The surface that this minibinder covers on a Chloroflexota shikimate kinase is a largely hydrophobic patch where a helix lies beside several strands, bordered by loops and charged side chains.

Target sequence: MGEGTAGNIILTGFSYTGKTKVGQEVARRLGWSFVDIDEEIVHLCGKPIAEIFAQDGESRFRELEREVLERVCQEKEVVVSTGGGAIMNASNRELMMASGVIICLEAKPATIYQRLLKDAEASDDQEVRPLLAGPEPLRRIEWLKGFRQPYYALSDWTGHTDNLTFEEAA

Starting binder, 84 residues: MKRYFESFDKLLEKLENSGGEVDFSIDIFIILIASVVYVAMKVKSREELEKYLEDLKKEHKGKISEKQWELIRDFLEEAFEELR

Predicted starting complex, target first:
């Protein structure tokens, strides 16, 4: 096998691009497992990500993220949803690239912002919650997504989800 | 598999550029991702590909337009040839 058989699918991309819904349904169709890295971290710590950040700090969250990713990437036939910032870390990128195919889900910042405004639970999303609390949330989304864009571009494939409904992308 | 996903971006452009006749739903998006991975990992022969395509069309009857199906089928056949 020239490129080898991909063991896993790794989804990356900003919040509200559809990683969870798309990932769950792809896993169902393949007969694979689905894992959300952020949910795994919550289960390990027994508390929401916002509390991990507030009590233990971002550095601790990133350590947990890497540890969970290391474990999950050793599995096969898993669809993995990663947080929007996971691909920023070089060690994470190496794990993801060795584990399988990286697929980035994309949406325009305006689309992400509109989905964020509709979500009653947006206060729990650590990626976007601080942006909503501050001034000019759309411009902050544009900046943060733009800052990450060179890393999202390292994905094997990009799928654009702007045409999905809010329920399909939440 | 990476090379195949570059061709996938071109398919998405074709589906988007098909005018209002092609309904680009979440089902189509999910079908494309899952099918590419399945063909890359599980399909070893043209006979297996043809069976997969027949099963896929039957499973999604009524949800995928004939035009959408032709684009999807052509893409998966092309991907199969590229992966050989």
């Amino acid at each position: 096998m020239g490129e080898g058989t991909a063991g896993n699918i790794i989804l990356t991309g900003f919040s509200y691009t559809g990683k969870t819904k798309v990932g769950q349904e792809v896993a169902r169709r393949l007969g694979w497992s689905f894992v959300d890295i952020d949910e795994e971290i919550v289960h390990l710590c027994g508390k929401p990500i916002a509390e991990i950040f507030a009590q233990d700090g971002e550095s601790r969250f990133r350590e947990l993220e890497r540890e969970v990713l290391e474990r999950v990437c050793q599995e096969k036939e898993v669809v993995v949803s990663t947080g929007g910032g996971a691909i920023m870390n070089a060690s994470n990128r190496e794990l993801m690239m060795a584990s399988g195919v990286i697929i980035c889900l994309e949406a325009k910042p305006a689309t992400i912002y509109q989905r964020l405004l509709k979500d009653a639970e947006a206060s729990d999303d650590q990626e976007v919650r601080p942006l909503l609390a501050g001034p000019e949330p759309l411009r902050r989304i544009e900046w943060l997504k733009g800052f990450r864009q060179p890393y999202y571009a390292l994905s094997d494939w990009t799928g654009h989800t702007d045409n999905l409904t809010f329920e399909e992308a939440a | 598999m990476k090379r195949y996903f570059e061709s996938f971006d071109k398919l998405l452009e074709k589906l988007e550029n098909s005018g209002g006749e092609v309904d680009f739903s979440i089902d189509i998006f999910i079908i494309l991702i899952a099918s590419v991975v399945y063909v890359a990992m599980k399909v070893k022969s043209r006979e297996e590909l043809e069976k997969y395509l027949e099963d896929l069309k039957k499973e999604h009857k009524g949800k995928i337009s004939e035009k959408q199906w032709e684009l999807i089928r052509d893409f998966l056949e092309e991907a199969f040839e590229e992966l050989r």

At the outset, the binder's second helix lies across Val22, Val26, Leu30 and Trp32 of the target, and its first two helices both meet target Trp157. All structures and outcomes described here are computed predictions, with no experimental test behind them. Each variant carries mutations in the binder and is compared with the working design, the best one up to that point.

## Positions 2, 29 and 31

The first variant has arginine in place of Lys2, isoleucine in place of Phe29 and glutamate in place of Ile31. Lys2 forms a salt bridge with target Asp156, Phe29 sits among target Val22, Leu105 and Trp157, and Ile31 grazes target Arg29. The modelled interface deteriorates sharply. No reliable binding arrangement emerges, so contacts cannot explain the loss.

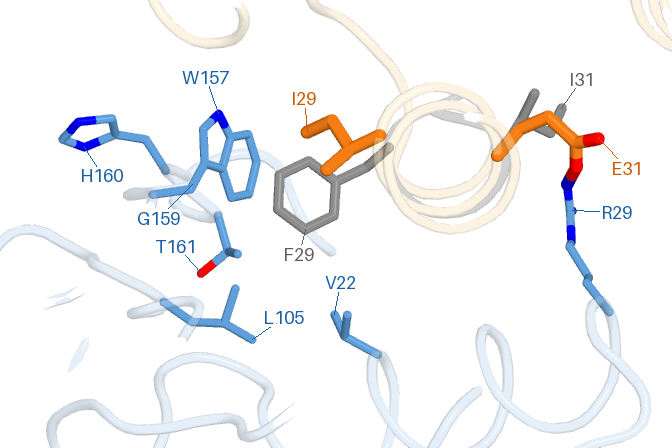
Isoleucine in place of Phe29 and glutamate in place of Ile31, with old side chains gray, new ones orange, and target residues including Val22, Arg29 and Trp157 blue. In every panel, a dashed line is a polar contact in that particular model; the discussion ignores those that don't recur across predictions.

## Positions 40 and 41

The second helix receives glycine in place of Ala40, which has no stable target contact, and asparagine in place of Met41, which rests on target Trp32. Predicted affinity is higher, and this becomes the working design. Asn41 hydrogen-bonds to the backbone of target Ala6, while Gly40 brushes target Thr5. A short amide probably suits the exposed backbone of this loop, although the two mutations are not tested separately.

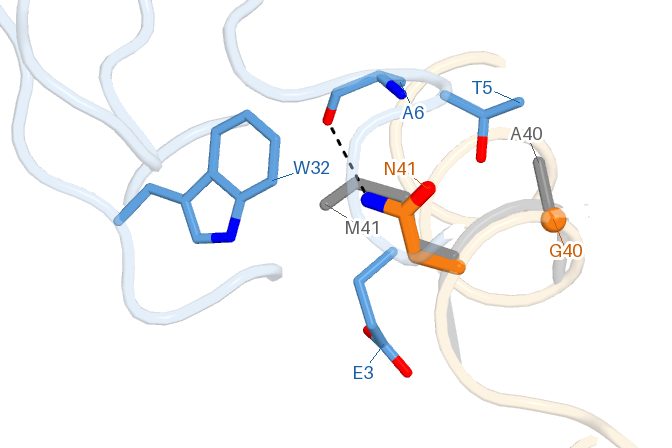
Asparagine in place of Met41 and glycine in place of Ala40, with target Thr5, Ala6 and Trp32.

## Positions 6, 77 and 83

This variant has lysine in place of Glu6 in the first helix, with arginine in place of Glu77 and phenylalanine in place of Leu83 in the fourth. None of these binder residues previously holds a target contact. The combination is predicted to strengthen binding greatly and is carried forward. Phe83 reaches target Gly4, Lys6 just meets target Asp156, and Arg77 stays clear. The larger ring may help cover the target's N-terminal loop, but the charge reversals could also contribute.

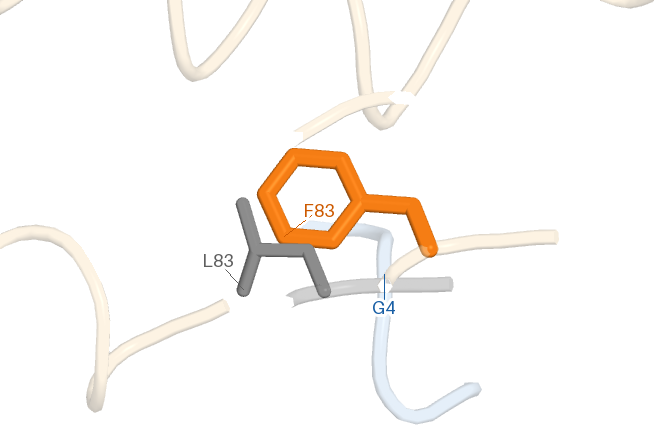
Phenylalanine in place of Leu83, with target Gly4.

## Positions 25, 26 and 33

Next come asparagine in place of Ser25, a loop residue skimming target Leu164, and, in the second helix, phenylalanine in place of Ile26 and leucine in place of Ile33. Ile26 touches target Lys21, Val22, Leu164 and Glu168, and Ile33 touches target Val26, Ile103 and Trp157. Predicted affinity is much lower. Leu33 keeps the same partners, Phe26 trades target Glu168 for Glu25 and Phe166, and binder Phe29 leaves target His160 and Thr161 for other neighbours. This repacking may be unfavourable, though no single cause stands out.

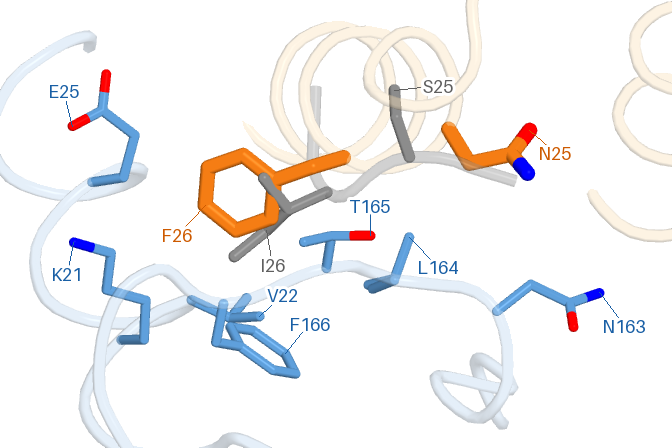
Phenylalanine in place of Ile26 and asparagine in place of Ser25, with target Lys21, Val22, Glu25 and Leu164.

## Positions 1, 29 and 33

The binder takes serine in place of Met1, leucine in place of Phe29 and leucine in place of Ile33. Met1 lies along the target's N-terminal loop, Phe29 meets target Trp157, His160 and Thr161, and Ile33 also adjoins that tryptophan. The set is predicted to weaken binding considerably. Ser1 lets go of the loop, Leu29 reaches only target Val22 and Trp157, and Leu33 loses the tryptophan. Reduced hydrophobic burial is a plausible cause.

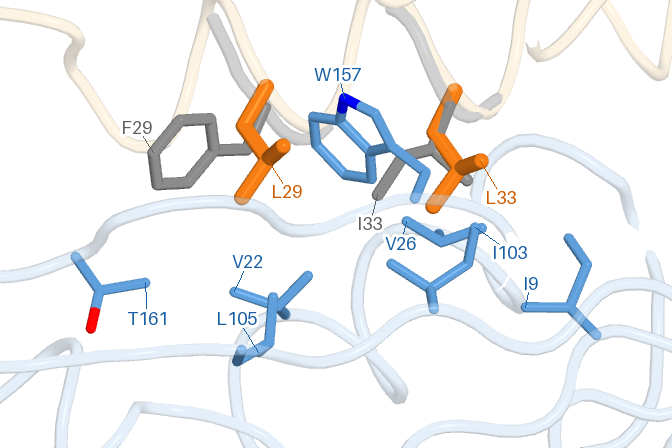
Leucine in place of both Ile33 and Phe29, with target Val22, Val26, Ile103 and Trp157.

## Positions 8, 59 and 60

Tryptophan in place of Phe8 accompanies alanine in place of Glu59 and glutamine in place of His60. Phe8 leans on target Trp157, while Glu59 and His60, in the third helix, hold target Arg29 by a salt bridge and a hydrogen bond. The modelled interface deteriorates markedly. Trp8 still meets its partner, but neither Ala59 nor Gln60 engages the arginine, whose charge is probably left less well compensated.

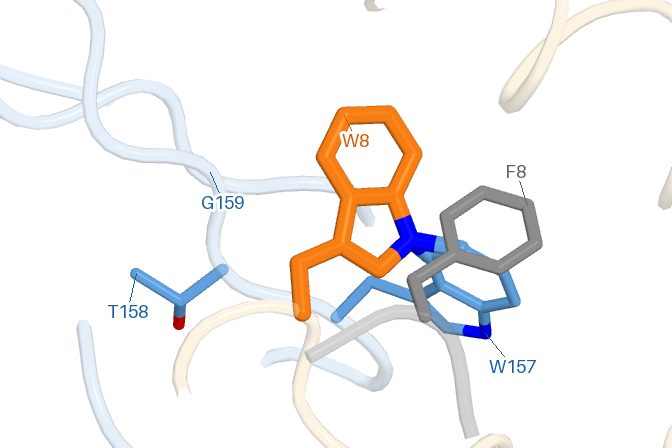
Tryptophan in place of Phe8, with target Trp157, Thr158 and Gly159.

## Positions 1, 26 and 33

This variant combines asparagine in place of Met1, methionine in place of Ile26 and tyrosine in place of Ile33. On the target, the old residues cover the N-terminal loop, the area around Val22, and the Val26–Ile103–Trp157 cluster, respectively. Predicted affinity is far lower. The binder cannot be placed with confidence, so any crowding of that cluster by the bulky, polar-tipped tyrosine remains conjecture.

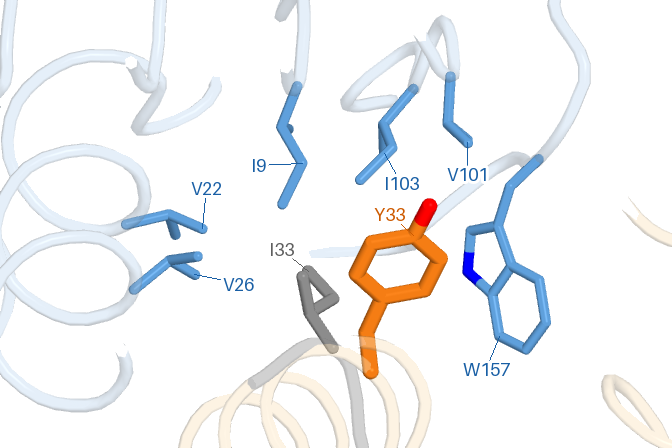
Tyrosine in place of Ile33, with target Val26, Ile103 and Trp157.

## Positions 33 and 37

Leucine in place of Ile33, beside target Trp157, is paired with alanine in place of Val37, which nestles among target Ile9, Leu30 and Trp32. Together they are predicted to diminish binding substantially. Ala37 retains only target Leu30, and Leu33 exchanges target Trp157 for Ile9. A methyl group is probably too small to fill the space that valine occupies.

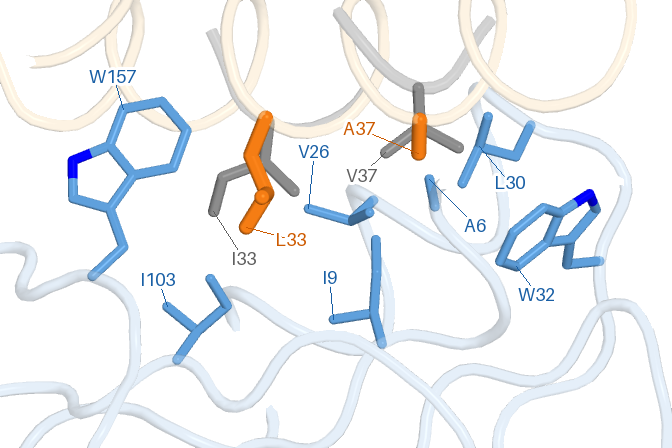
Leucine in place of Ile33 and alanine in place of Val37, with target Ile9, Leu30, Trp32 and Trp157.

## Positions 5, 42 and 83

The mutations are leucine in place of Phe5, phenylalanine in place of Lys42 and leucine in place of Phe83. Phe5, in the opening loop, spans target Val101, Ile103, Asp156 and Trp157; Lys42 pairs with target Glu77; and Phe83 touches target Gly4. A large deterioration of the modelled interface follows. Leu5 keeps only the tryptophan, Phe42 cannot form the salt bridge, and Leu83 loses contact. Any of these losses could matter.

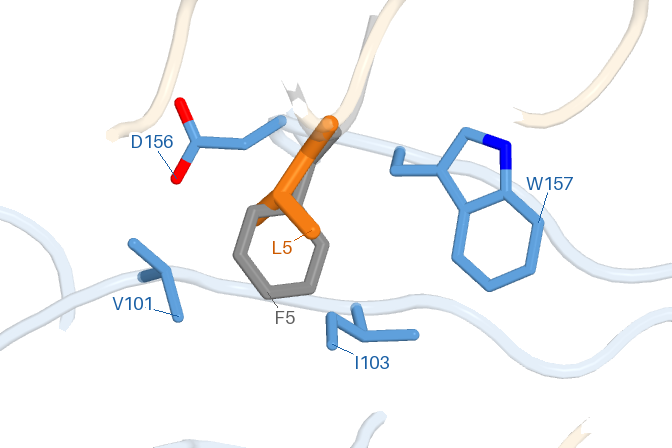
Leucine in place of Phe5, with target Val101, Ile103, Asp156 and Trp157.

## Positions 12 and 26

Aspartate in place of Leu12, a first-helix neighbour of target Trp157, comes with phenylalanine in place of Ile26, which touches target Lys21, Val22, Leu164 and Glu168. The modelled interface improves, and both mutations enter the working design. Asp12 hydrogen-bonds to the tryptophan, plausibly through the indole NH, and Phe26 extends to target Glu25 and Phe166. The binder also shifts: its Met1 loses packing against the target's N-terminal loop, while its Lys2 and Arg3 gain hydrogen bonds to target backbone. Since Phe26 also appears in an earlier, rejected variant, the gain may depend on Asp12 or the new placement.

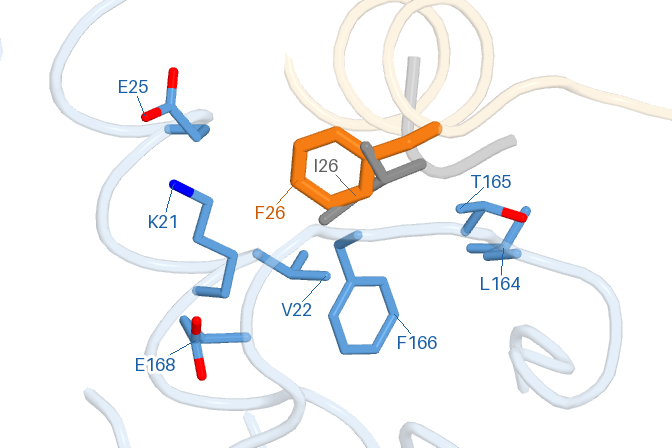
Phenylalanine in place of Ile26, with target Lys21, Val22, Glu25 and Phe166.

## Positions 3 and 26

Here the binder has glutamate in place of Arg3 and alanine in place of Phe26. Arg3 pairs with target Asp156 and bonds to the backbone of target Met97 and Gly100, while Phe26 covers target Lys21, Val22, Glu25 and Phe166. The pair is predicted to weaken binding severely. The binder moves, leaving Glu3 grazing target Met1 and Ala26 touching only target Leu164. Repulsion from the aspartate and loss of the ring's broad surface are both likely costs.

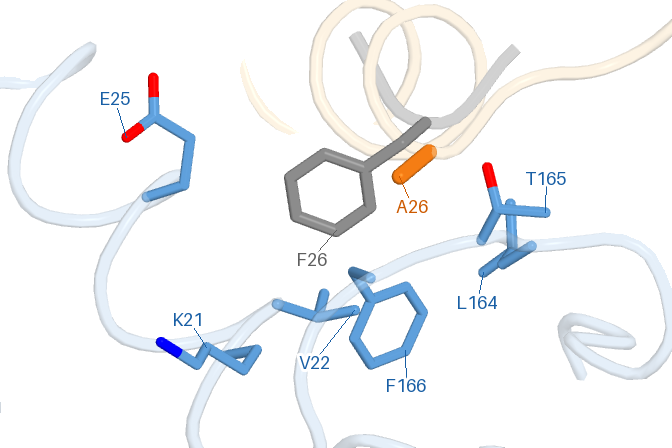
Alanine in place of Phe26, with target Lys21, Val22, Glu25 and Leu164.

## Positions 11 and 32

Methionine in place of Leu11 and isoleucine in place of Leu32 alter helical residues that flank target Trp157. Predicted affinity is essentially unchanged, and the working design stays as it is. Both new side chains still meet the tryptophan, suggesting tolerance for hydrophobic residues of similar size.

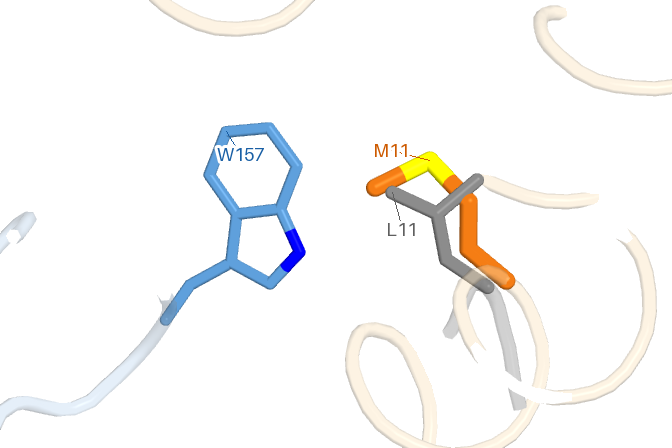
Methionine in place of Leu11, with target Trp157.

## Positions 11, 29 and 59

This variant introduces tyrosine in place of Leu11, tryptophan in place of Phe29 and tyrosine in place of Glu59. Leu11 and Phe29 adjoin target Trp157, with Phe29 also reaching target Val22, Leu164 and others, while Glu59 pairs with target Arg29. The modelled interface deteriorates greatly. The binder shifts, neither tyrosine holds a contact, and Trp29 loses target Val22 and Leu164 while gaining His160. Excess bulk and the broken salt bridge may each play a part.

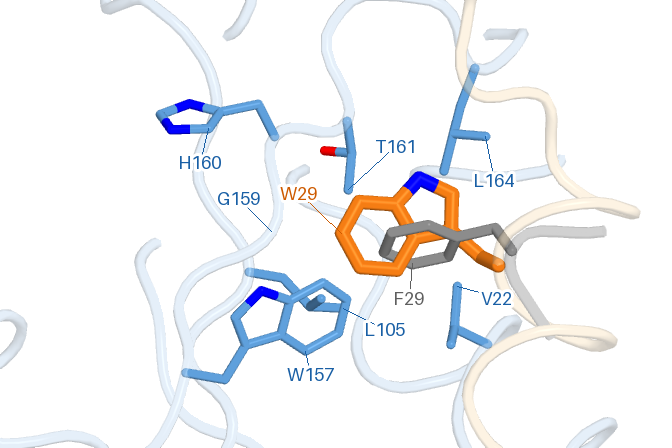
Tryptophan in place of Phe29, with target Val22, Leu105, Trp157 and His160.

## Positions 8 and 30

Tyrosine in place of Phe8 is combined with valine in place of Ile30. Phe8 now contacts target Val101, Asp156 and Trp157, and Ile30 contacts target Val22, Glu25 and Val26. The result is much lower predicted affinity. Tyr8 keeps only the tryptophan, Val30 trades target Val22 for Arg29, and binder Lys2 loses hydrogen bonds to target backbone. The added hydroxyl or the shorter aliphatic chain may loosen the fit.

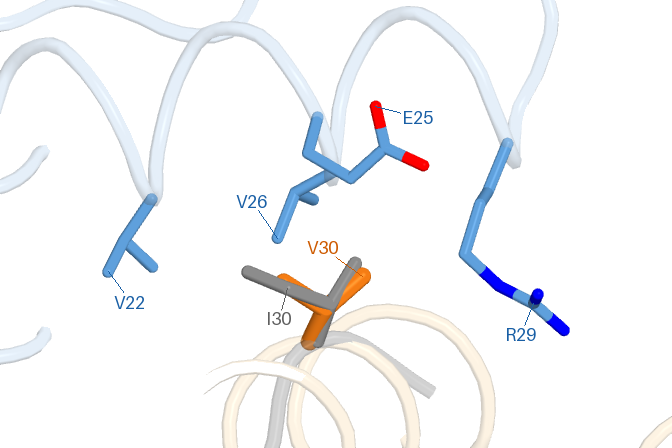
Valine in place of Ile30, with target Val22, Glu25, Val26 and Arg29.

## Positions 24, 29 and 33

The binder receives leucine in place of each of Phe24, Phe29 and Ile33. Phe24, in a loop, only skims target Leu164; Phe29 spreads from target Val22 to Trp157 and Gly159; and Ile33 meets target Val26 and Trp157. The mutations are predicted to boost binding and are kept. Leu24 settles against target Trp157 and Gly159, Leu29 retains target Val22 and Trp157, and Leu33 adds target Ile103. Leu29 and Leu33 are rejected earlier alongside Ser1, so context appears to matter. Here, Leu24 may cover surface vacated by the ring at position 29.

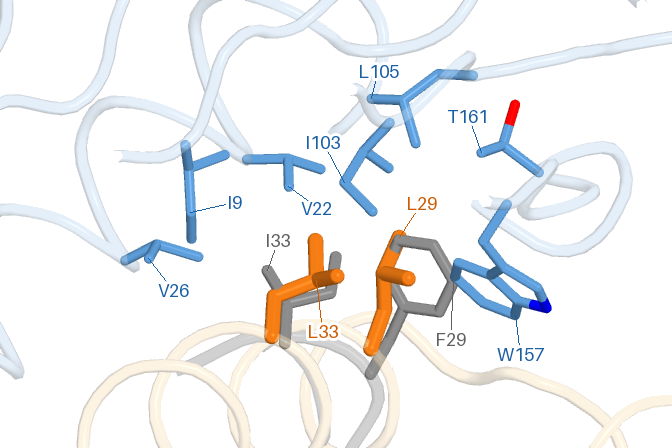
Leucine in place of both Phe29 and Ile33, with target Val22, Val26, Ile103 and Trp157.

## Positions 11 and 23

Phenylalanine in place of Leu11, beside target Trp157, comes with glutamate in place of Asp23, a loop residue hydrogen-bonded to target Asn163. Predicted affinity is sharply lower. The binder is displaced, Phe11 makes no lasting contact, and Glu23 touches the asparagine without the hydrogen bond. As with tyrosine, a ring may fit poorly at position 11, and the longer acid may misplace its carboxylate.

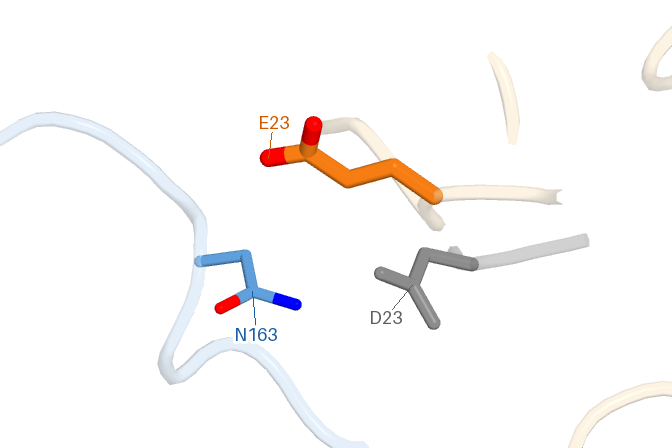
Glutamate in place of Asp23, with target Asn163.

## Positions 36, 42 and 70

This variant has phenylalanine in place of Val36 and arginine in place of Lys42 in the second helix, plus aspartate in place of Glu70 in the fourth. Of the old residues, only Lys42 engages the target, at Glu77. The modelled interface neither improves nor deteriorates appreciably, and the mutations are not adopted. Arg42 preserves the salt bridge and Phe36 reaches target Val101, a gain perhaps offset by lost hydrogen bonds to target Asn163 and Ala6.

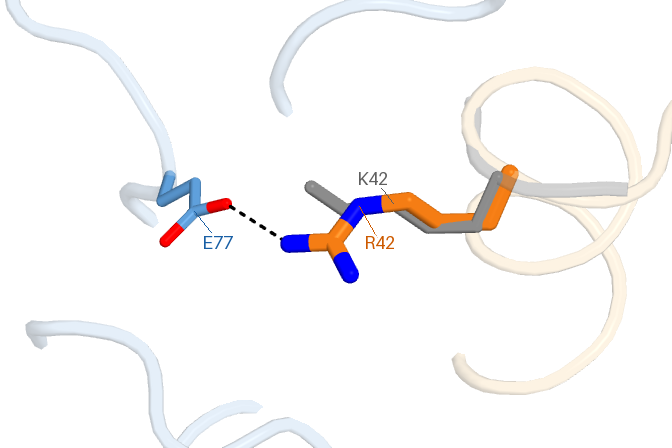
Arginine in place of Lys42, with target Glu77.

## The resulting design and the target's preferences

The best design overall is the variant that brings in leucine at positions 24, 29 and 33. It inherits Lys6, Asp12, Phe26, Gly40, Asn41, Arg77 and Phe83 from earlier working designs. Its interface is modelled with confidence, and its predicted affinity is far higher than that of the starting binder.

Final binder: MKRYFKSFDKLDEKLENSGGEVDLSFDILIILLASVVYVGNKVKSREELEKYLEDLKKEHKGKISEKQWELIRDFLREAFEEFR

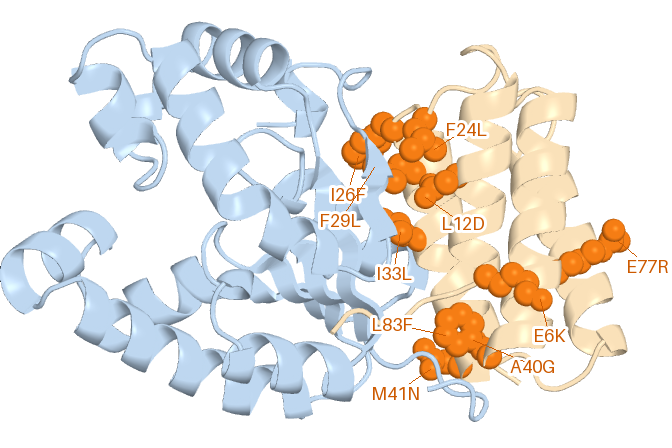
The whole final complex, with the target pale blue, the binder pale orange and side chains that differ from the start as orange spheres.

The predictions favour a hydrophobic centre built around target Trp157, enclosed by binder Phe8, Leu11, Leu24, Leu29 and Leu33, with Asp12 supplying a hydrogen bond. Along the target's helix, they favour a large hydrophobic residue at binder position 26 and branched aliphatic ones at 30 and 37. Binder Phe5 and Phe83 extend the packing towards target Asp156 and the N-terminal loop.

At the rim, the favoured designs match charges: binder Arg3 faces target Asp156, lysine or arginine at binder position 42 faces target Glu77, and binder Glu59, supported by His60, faces target Arg29. Short polar side chains at binder positions 23 and 41 hydrogen-bond to target loops.

The predictions disfavour variants with aromatic rings at binder position 11, larger rings at 8 or 29, tyrosine at 33, smaller side chains at 5, 26, 30 or 37, or broken salt bridges. Because every variant combines mutations, these preferences are inferences, and positions 24, 26, 29 and 33 in particular appear best chosen together.